The target was the DUF4136 domain-containing protein from Hahella sp. CCB-MM4.

Target sequence: MKRLKYSLLSMLLLGCSDEEYGFKPSDDVLANNYFEQYLKDAGIPYSKNPDGFFLSDKNNIERMRPLASKANEKVLSTSSVRISGECEESIVMSMIKDTDLIYDWSSDGDAAVIRTNKADADRANLLGIISIAKRDCTD

Starting minibinder sequence: MEKLHIEIQGNPVVIYIELDKKGRKWAVLRQTYKDGAEQLMKITPEQMEELLKAFAPEALERFRKLAQ

This is the structural model for those sequences.
């Protein structure tokens, strides 16, 4: 017997051109960034609506549910770092491009805040990247 | 705006009616899962009646009043 796989609401309906079907993992930007990457990795086409839902074909909705759960798990344990100044931001942005890190880059006043999953931050050596940027921008 | 609050298969569900630019009615369903994830479905009122008949028949009359 399939438990929650009976989300038949997403499978019963014949399409009309203006019908919409979608998923949103949460209001957490980091979770949404993980979710978006998981959709890309799975080859699930999507668009976003103004309310933050990831829209797709109704036949894709059951595939999206476990990916949303996976994204929400990623934000249960996070790491945040702060940097300030154009020099530091430029170096950190350049170095992060060489990683597969998924993150939320936001502003808090004049500072940038980079938030990501704790284990992913450790794997990508995010603290090391920050240290290099701070060292190189003391000129 | 008036919304119908029900439960389908143990999940809270909110249903409401939207009008598009051409004045057509759409039934919107938003379902929230335990971890906070949210599913969206925007379908015709006729399709929503079919779903309610299958999954929550006790809500059908309330939905019909909402869709008026």
């Amino acid at each position: 017997m399939k438990r929650l796989k009976y989300s038949l609401l997403s499978m019963l309906l014949l399409g009309c051109s203006d019908e919409e079907y979608g998923f949103k993992p949460s209001d957490d930007v980091l979770a949404n960034n993980y979710f978006e990457q998981y959709l890309k990795d799975a080859g699930i086409p999507y668009s976003k609506n103004p309310d933050g839902f990831f829209l797709s074909d109704k036949n894709n909705i059951e595939r999206m549910r476990p990916l949303a759960s996976k994204a929400n798990e990623k934000v249960l344990s996070t790491s945040s770092v702060r940097i300030s100044g154009e020099c530091e931001e430029s170096i950190v942005m350049s170095m992060i491009k060489d990683t597969d890190l998924i993150y939320d880059w936001s502003s808090d006043g004049d500072a940038a805040v980079i938030r990501t999953n704790k284990a992913d931050a450790d794997r990508a050596n995010l603290l090391g990247i920050i240290s290099i940027a701070k060292r190189d921008c003391t000129d | 705006m008036e919304k119908l609050h029900i439960e389908i298969q143990g999940n809270p569900v909110v249903i409401y009616i939207e009008l598009d630019k051409k004045g057509r009615k759409w039934a919107v369903l938003r379902q929230t899962y335990k971890d906070g994830a949210e599913q969206l479905m925007k379908i015709t009122p006729e399709q929503m009646e079919e779903l309610l008949k299958a999954f929550a028949p006790e809500a059908l009359e309330r939905f019909r009043k909402l869709a008026q």

All structures and outcomes here were computed, and none was measured by experiment.

Under the L40->N mutation, interaction with the target was predicted to be strongly disfavoured. In the starting incumbent, L40 on binder strand 4 paired its backbone with target G22 and rested against target F53. Asparagine left no reliable binding pose, perhaps because a polar amide suited that aromatic neighbour poorly.

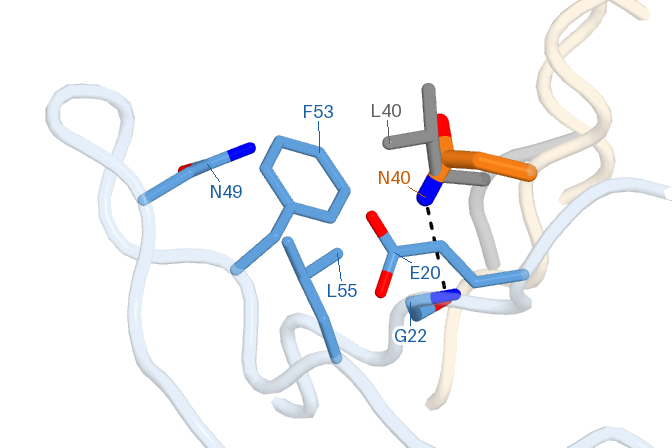
L40->N, with the old side chain gray, the new one orange, and target residues including G22 and F53 blue. Here and below, any dashes link polar atoms that lie close in one sampled model; the text follows the consensus of the predictions, so the two can differ.

Engineered into the incumbent, E38->W and M41->I greatly loosened predicted binding. On strand 4, E38 had paired with the backbone of target K24 and touched target F53, while M41 lay against target L9 and Y21. The design could not be placed with confidence, and neither mutation could be blamed alone.

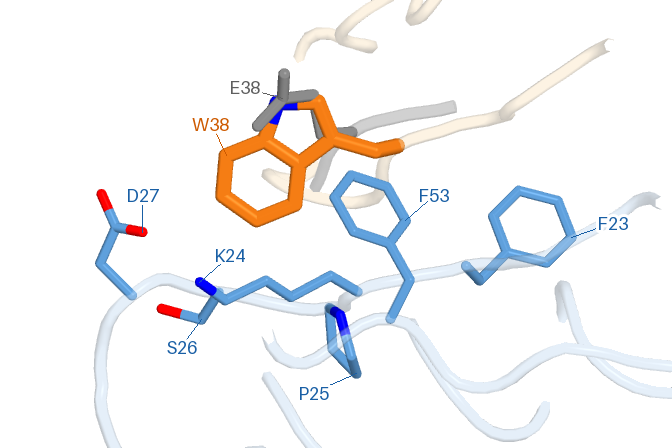
E38->W with target K24, P25 and F53.

Basically, L51->F pushed predicted binding downward. Neither side chain at this helix 1 position touched the target steadily, but binder F55 lost contact with target L8, suggesting that the larger ring acted indirectly.

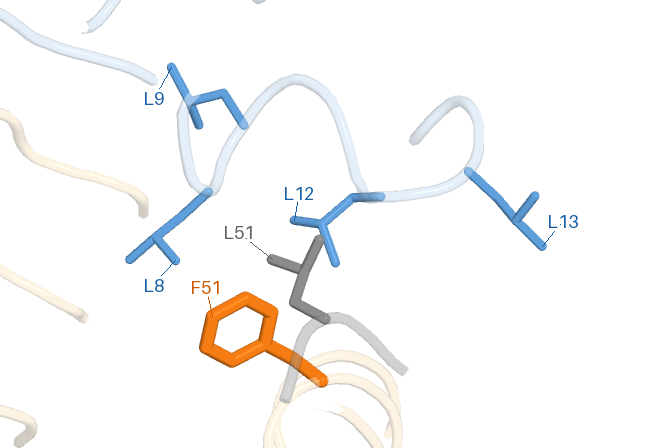
L51->F with target L8, L9, L12 and L13.

With K42->H and Q47->M, the modelled interaction was heavily disfavoured. K42 on strand 4 had paired with the backbone of target E20, and Q47 on helix 1 had hydrogen-bonded to target E19 and the backbone of target L14. No dependable pose emerged. Methionine could not replace those side-chain bonds, though histidine may also have contributed.

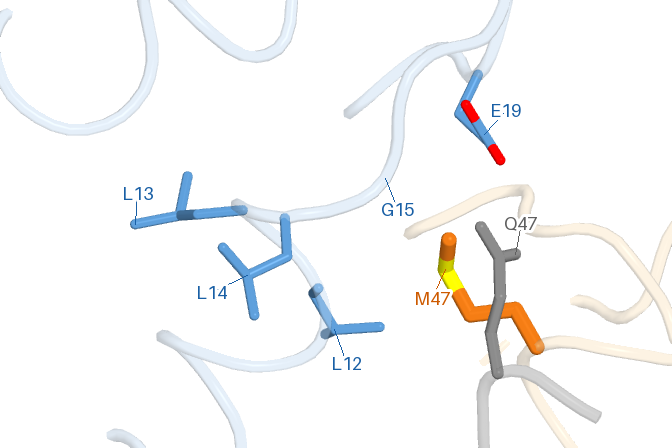
Q47->M with target L14, G15 and E19.

Introduced together, E38->Q and K42->L sharply weakened computed binding. Both binder positions had made backbone hydrogen bonds, to target K24 and E20 respectively, and the new complex was too uncertain to interpret. Since both replacements could form such bonds, at least one of the side chains probably mattered.

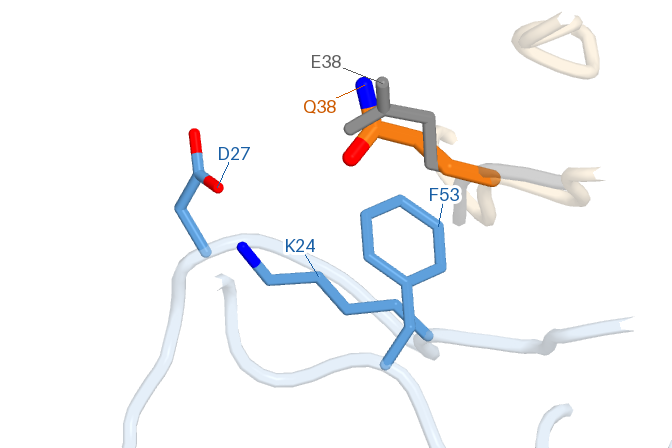
E38->Q with target K24, D27 and F53.

The pair E38->D and F55->D drove predicted binding far downward. One shortened the binder side chain touching target F53, and the other put a charge where helix 1 had met the hydrophobic target L8. Either could have explained the absence of a credible pose.

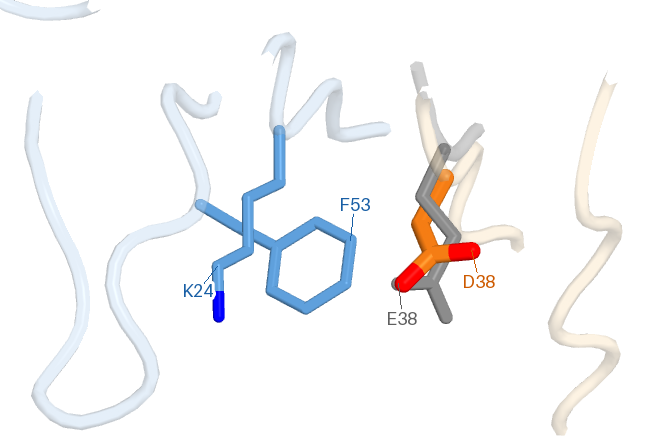
E38->D with target K24 and F53.

Under Y33->E and L40->M, interaction was predicted to be disfavoured. Position 33, on binder strand 3, traded packing against target F23 and R65 for a salt bridge to R65. M40 kept leucine's contacts and added packing against target Y21 and G22, while binder K42 gained a salt bridge to target E20. However, binder W26, I43 and F55 lost contact with target E19, Y21 and L8 respectively, which may have outweighed the gains.

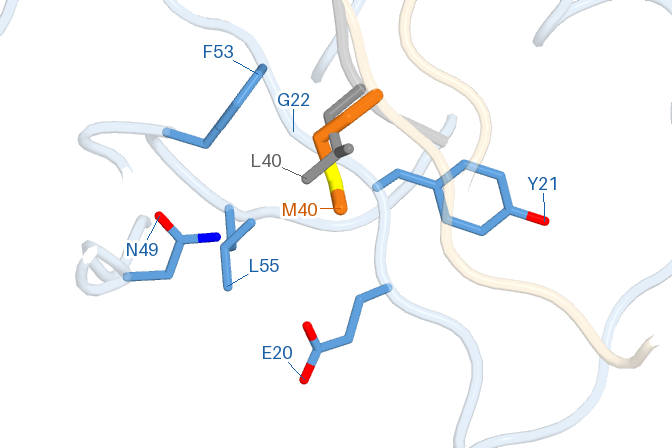
L40->M with target Y21, G22 and F53.

Built into the incumbent, M41->H and I43->E loosened modelled binding. On strand 4, H41 kept target Y21 but lost target L9. E43 gave up Y21 and sat near target E19, where like charges probably repelled. A new hydrogen bond from binder Y33 to target R65 did not compensate, nor did the separation of binder R30 from the similarly charged target K24.

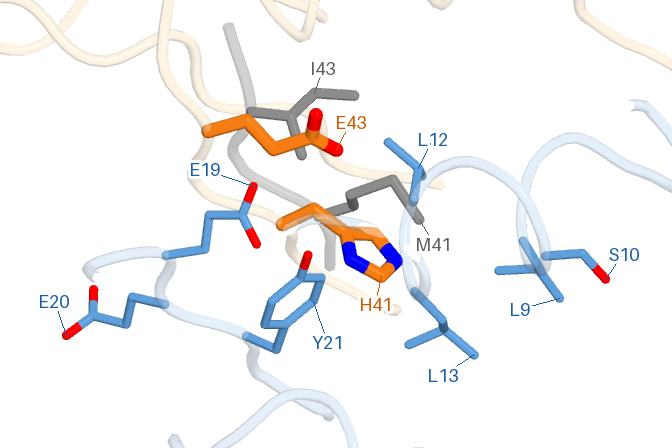
M41->H and I43->E with target L9, E19 and Y21.

On its own, D35->E sent predicted binding steeply downward. In a binder loop, D35 had formed a salt bridge with R65 and a hydrogen bond with S69, both in a target helix. Glutamate kept the charge yet yielded no trustworthy pose, suggesting that length mattered.

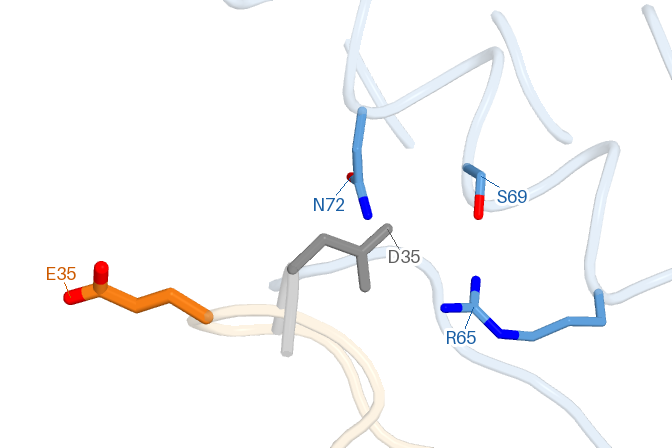
D35->E laid onto the earlier design's pose, with target R65, S69 and N72.

In the E38->L design, the computed interaction was strongly disfavoured. The binder's contacts with target K24 and F53 gave way to an uncertain placement. This isolated position 38 as sensitive, and with the earlier replacements it suggested a need for both glutamate's reach and its charge, although the contacts did not explain a role for charge.

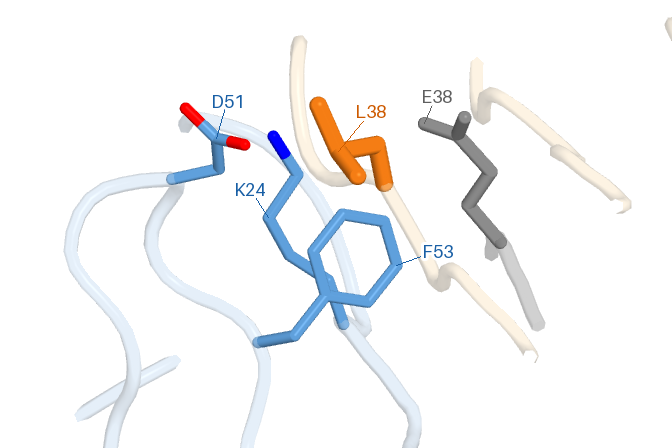
E38->L laid onto the earlier design's pose, with target K24, D51 and F53.

Engineered into the incumbent, L40->V greatly reduced predicted affinity. No convincing pose remained to show the contacts with target G22 and F53. Methionine had retained them, unlike asparagine or valine, so this position seemed to need reach as well as hydrophobicity.

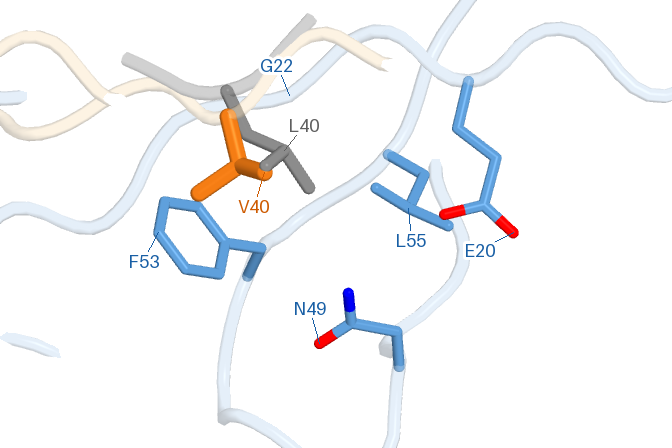
L40->V laid onto the earlier design's pose, with target G22, F53 and L55.

Basically, A37->V pushed predicted binding upward, and this design became the incumbent. On strand 4, alanine had touched target F23 and P25. Valine kept F23 and exchanged P25 for R65 and A68 of the target helix, plausibly filling that space better. Meanwhile, binder Y33 lost target F23, and binder F55 lost target L8.

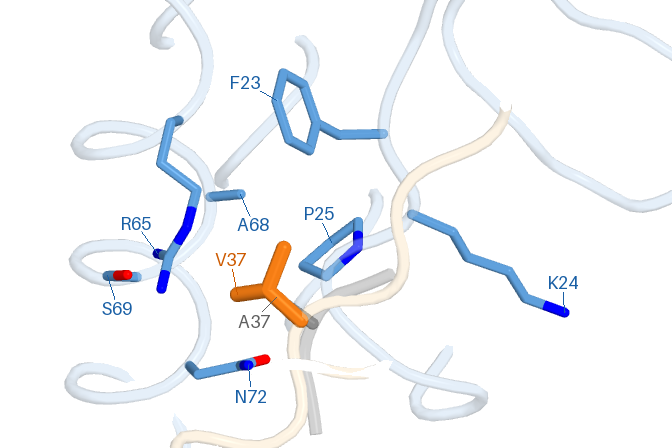
A37->V with target F23, P25, R65 and A68.

With Q9->E and R30->K, the modelled interaction was favoured, and both were carried forward. Binder loop position 9 had no stable target contact in either design. On strand 3, K30 kept arginine's packing against target F53 and added a salt bridge to target D51. That made it the likelier contributor, though it was never tested alone.

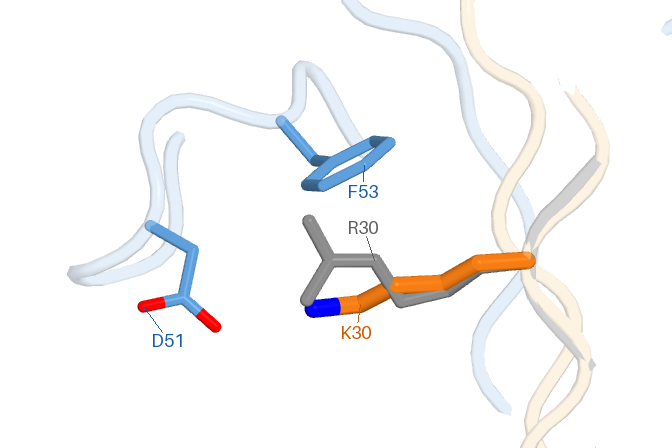
R30->K with target D51 and F53, the old binder laid onto the new pose.

Added to the new incumbent, Y33->E and V37->R severely loosened predicted binding. Both binder residues had leaned on target R65, and V37 also on target F23 and A68. No reliable pose was found. Arginine may have been too large and too positive beside R65, but Y33->E had also appeared in an earlier losing design.

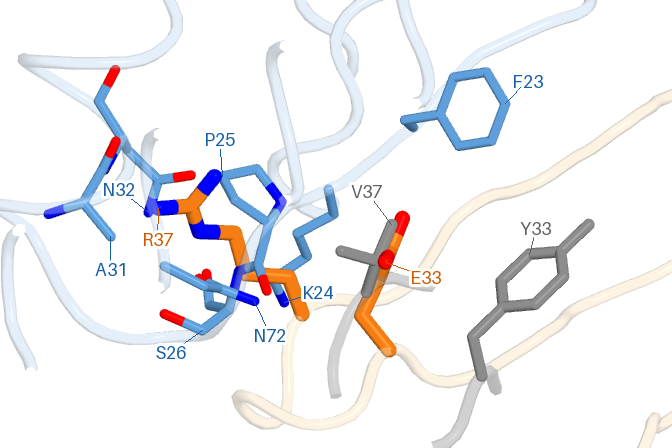
V37->R and Y33->E laid onto the earlier design's pose, with target F23, P25 and N72.

Together, Q31->M and L51->Y moved computed binding upward, and both joined the incumbent. Beforehand, Q31 on strand 3 had grazed target L8, and L51 on helix 1 had by then come to rest against it. Neither replacement held a steady target contact, and binder D35 and V37 lost their contacts with target R65. The contacts did not explain the gain.

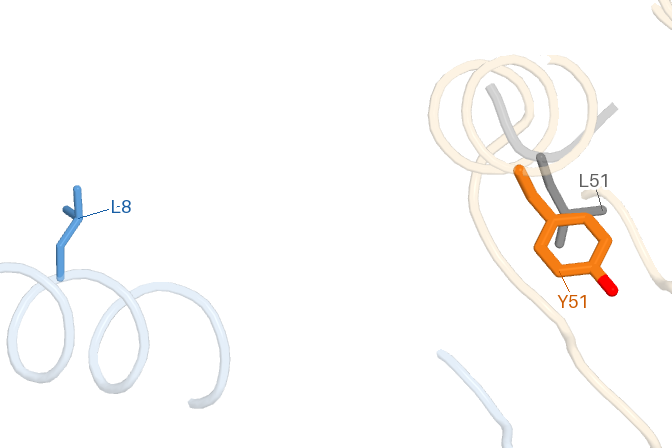
L51->Y with target L8.

Under R24->K and V37->A, interaction was predicted to be disfavoured, so the incumbent stood. On strand 3, lysine lost arginine's salt bridge to target D18, while A37 on strand 4 touched target P25 instead of F23 and A68. Binder Y33 regained target F23, but binder D35 lost a backbone hydrogen bond to target N72. The result agreed with valine's earlier advantage, though either mutation could have contributed.

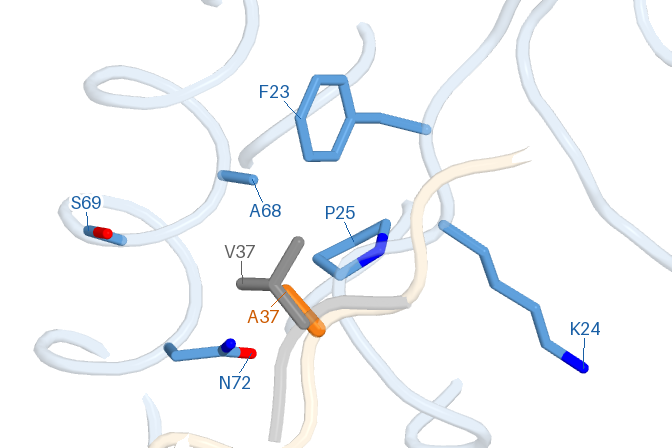
V37->A with target F23, P25 and A68.

The best design carried Q9->E, R30->K, Q31->M, A37->V and L51->Y. It had a confidently modelled interface and was predicted to be far better than the start.

Its sequence: MEKLHIEIEGNPVVIYIELDKKGRKWAVLKMTYKDGVEQLMKITPEQMEEYLKAFAPEALERFRKLAQ

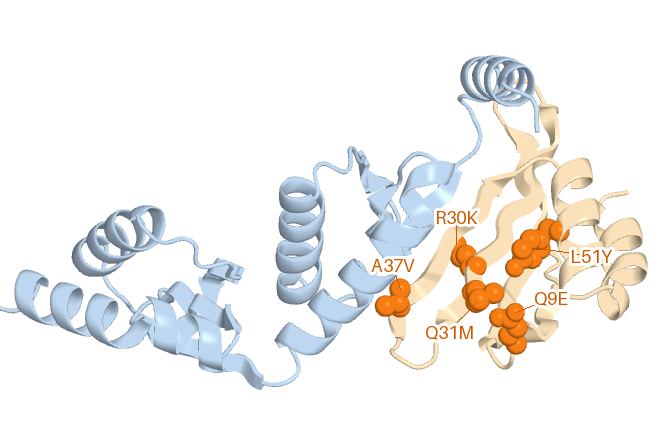
The final complex, with the target pale blue, the binder pale orange and the side chains that differ from the start as orange spheres.

Overall, the predictions favoured a binder whose strand 4 paired through the backbones of E38, L40 and K42 with target K24, G22 and E20. Along that strand, they preferred glutamate at 38 and leucine at 40 beside target F53, valine at 37 against target F23 and A68, and hydrophobic M41 and I43 against target Y21. Around it, the preferred design matched binder R24 and K30 with the acidic target D18 and D51, and packed the aromatic binder W26 against target D18 and E19, and Y33 against target R65. Binder D35 and Q47 supplied hydrogen bonds to target S69 and E19.

The predictions argued against lengthening binder D35, replacing E38, or putting asparagine or valine at 40. Less certainly, because the mutations came in pairs, they also disfavoured replacing K42 or Q47 and introducing charge at binder positions 33, 37 or 43.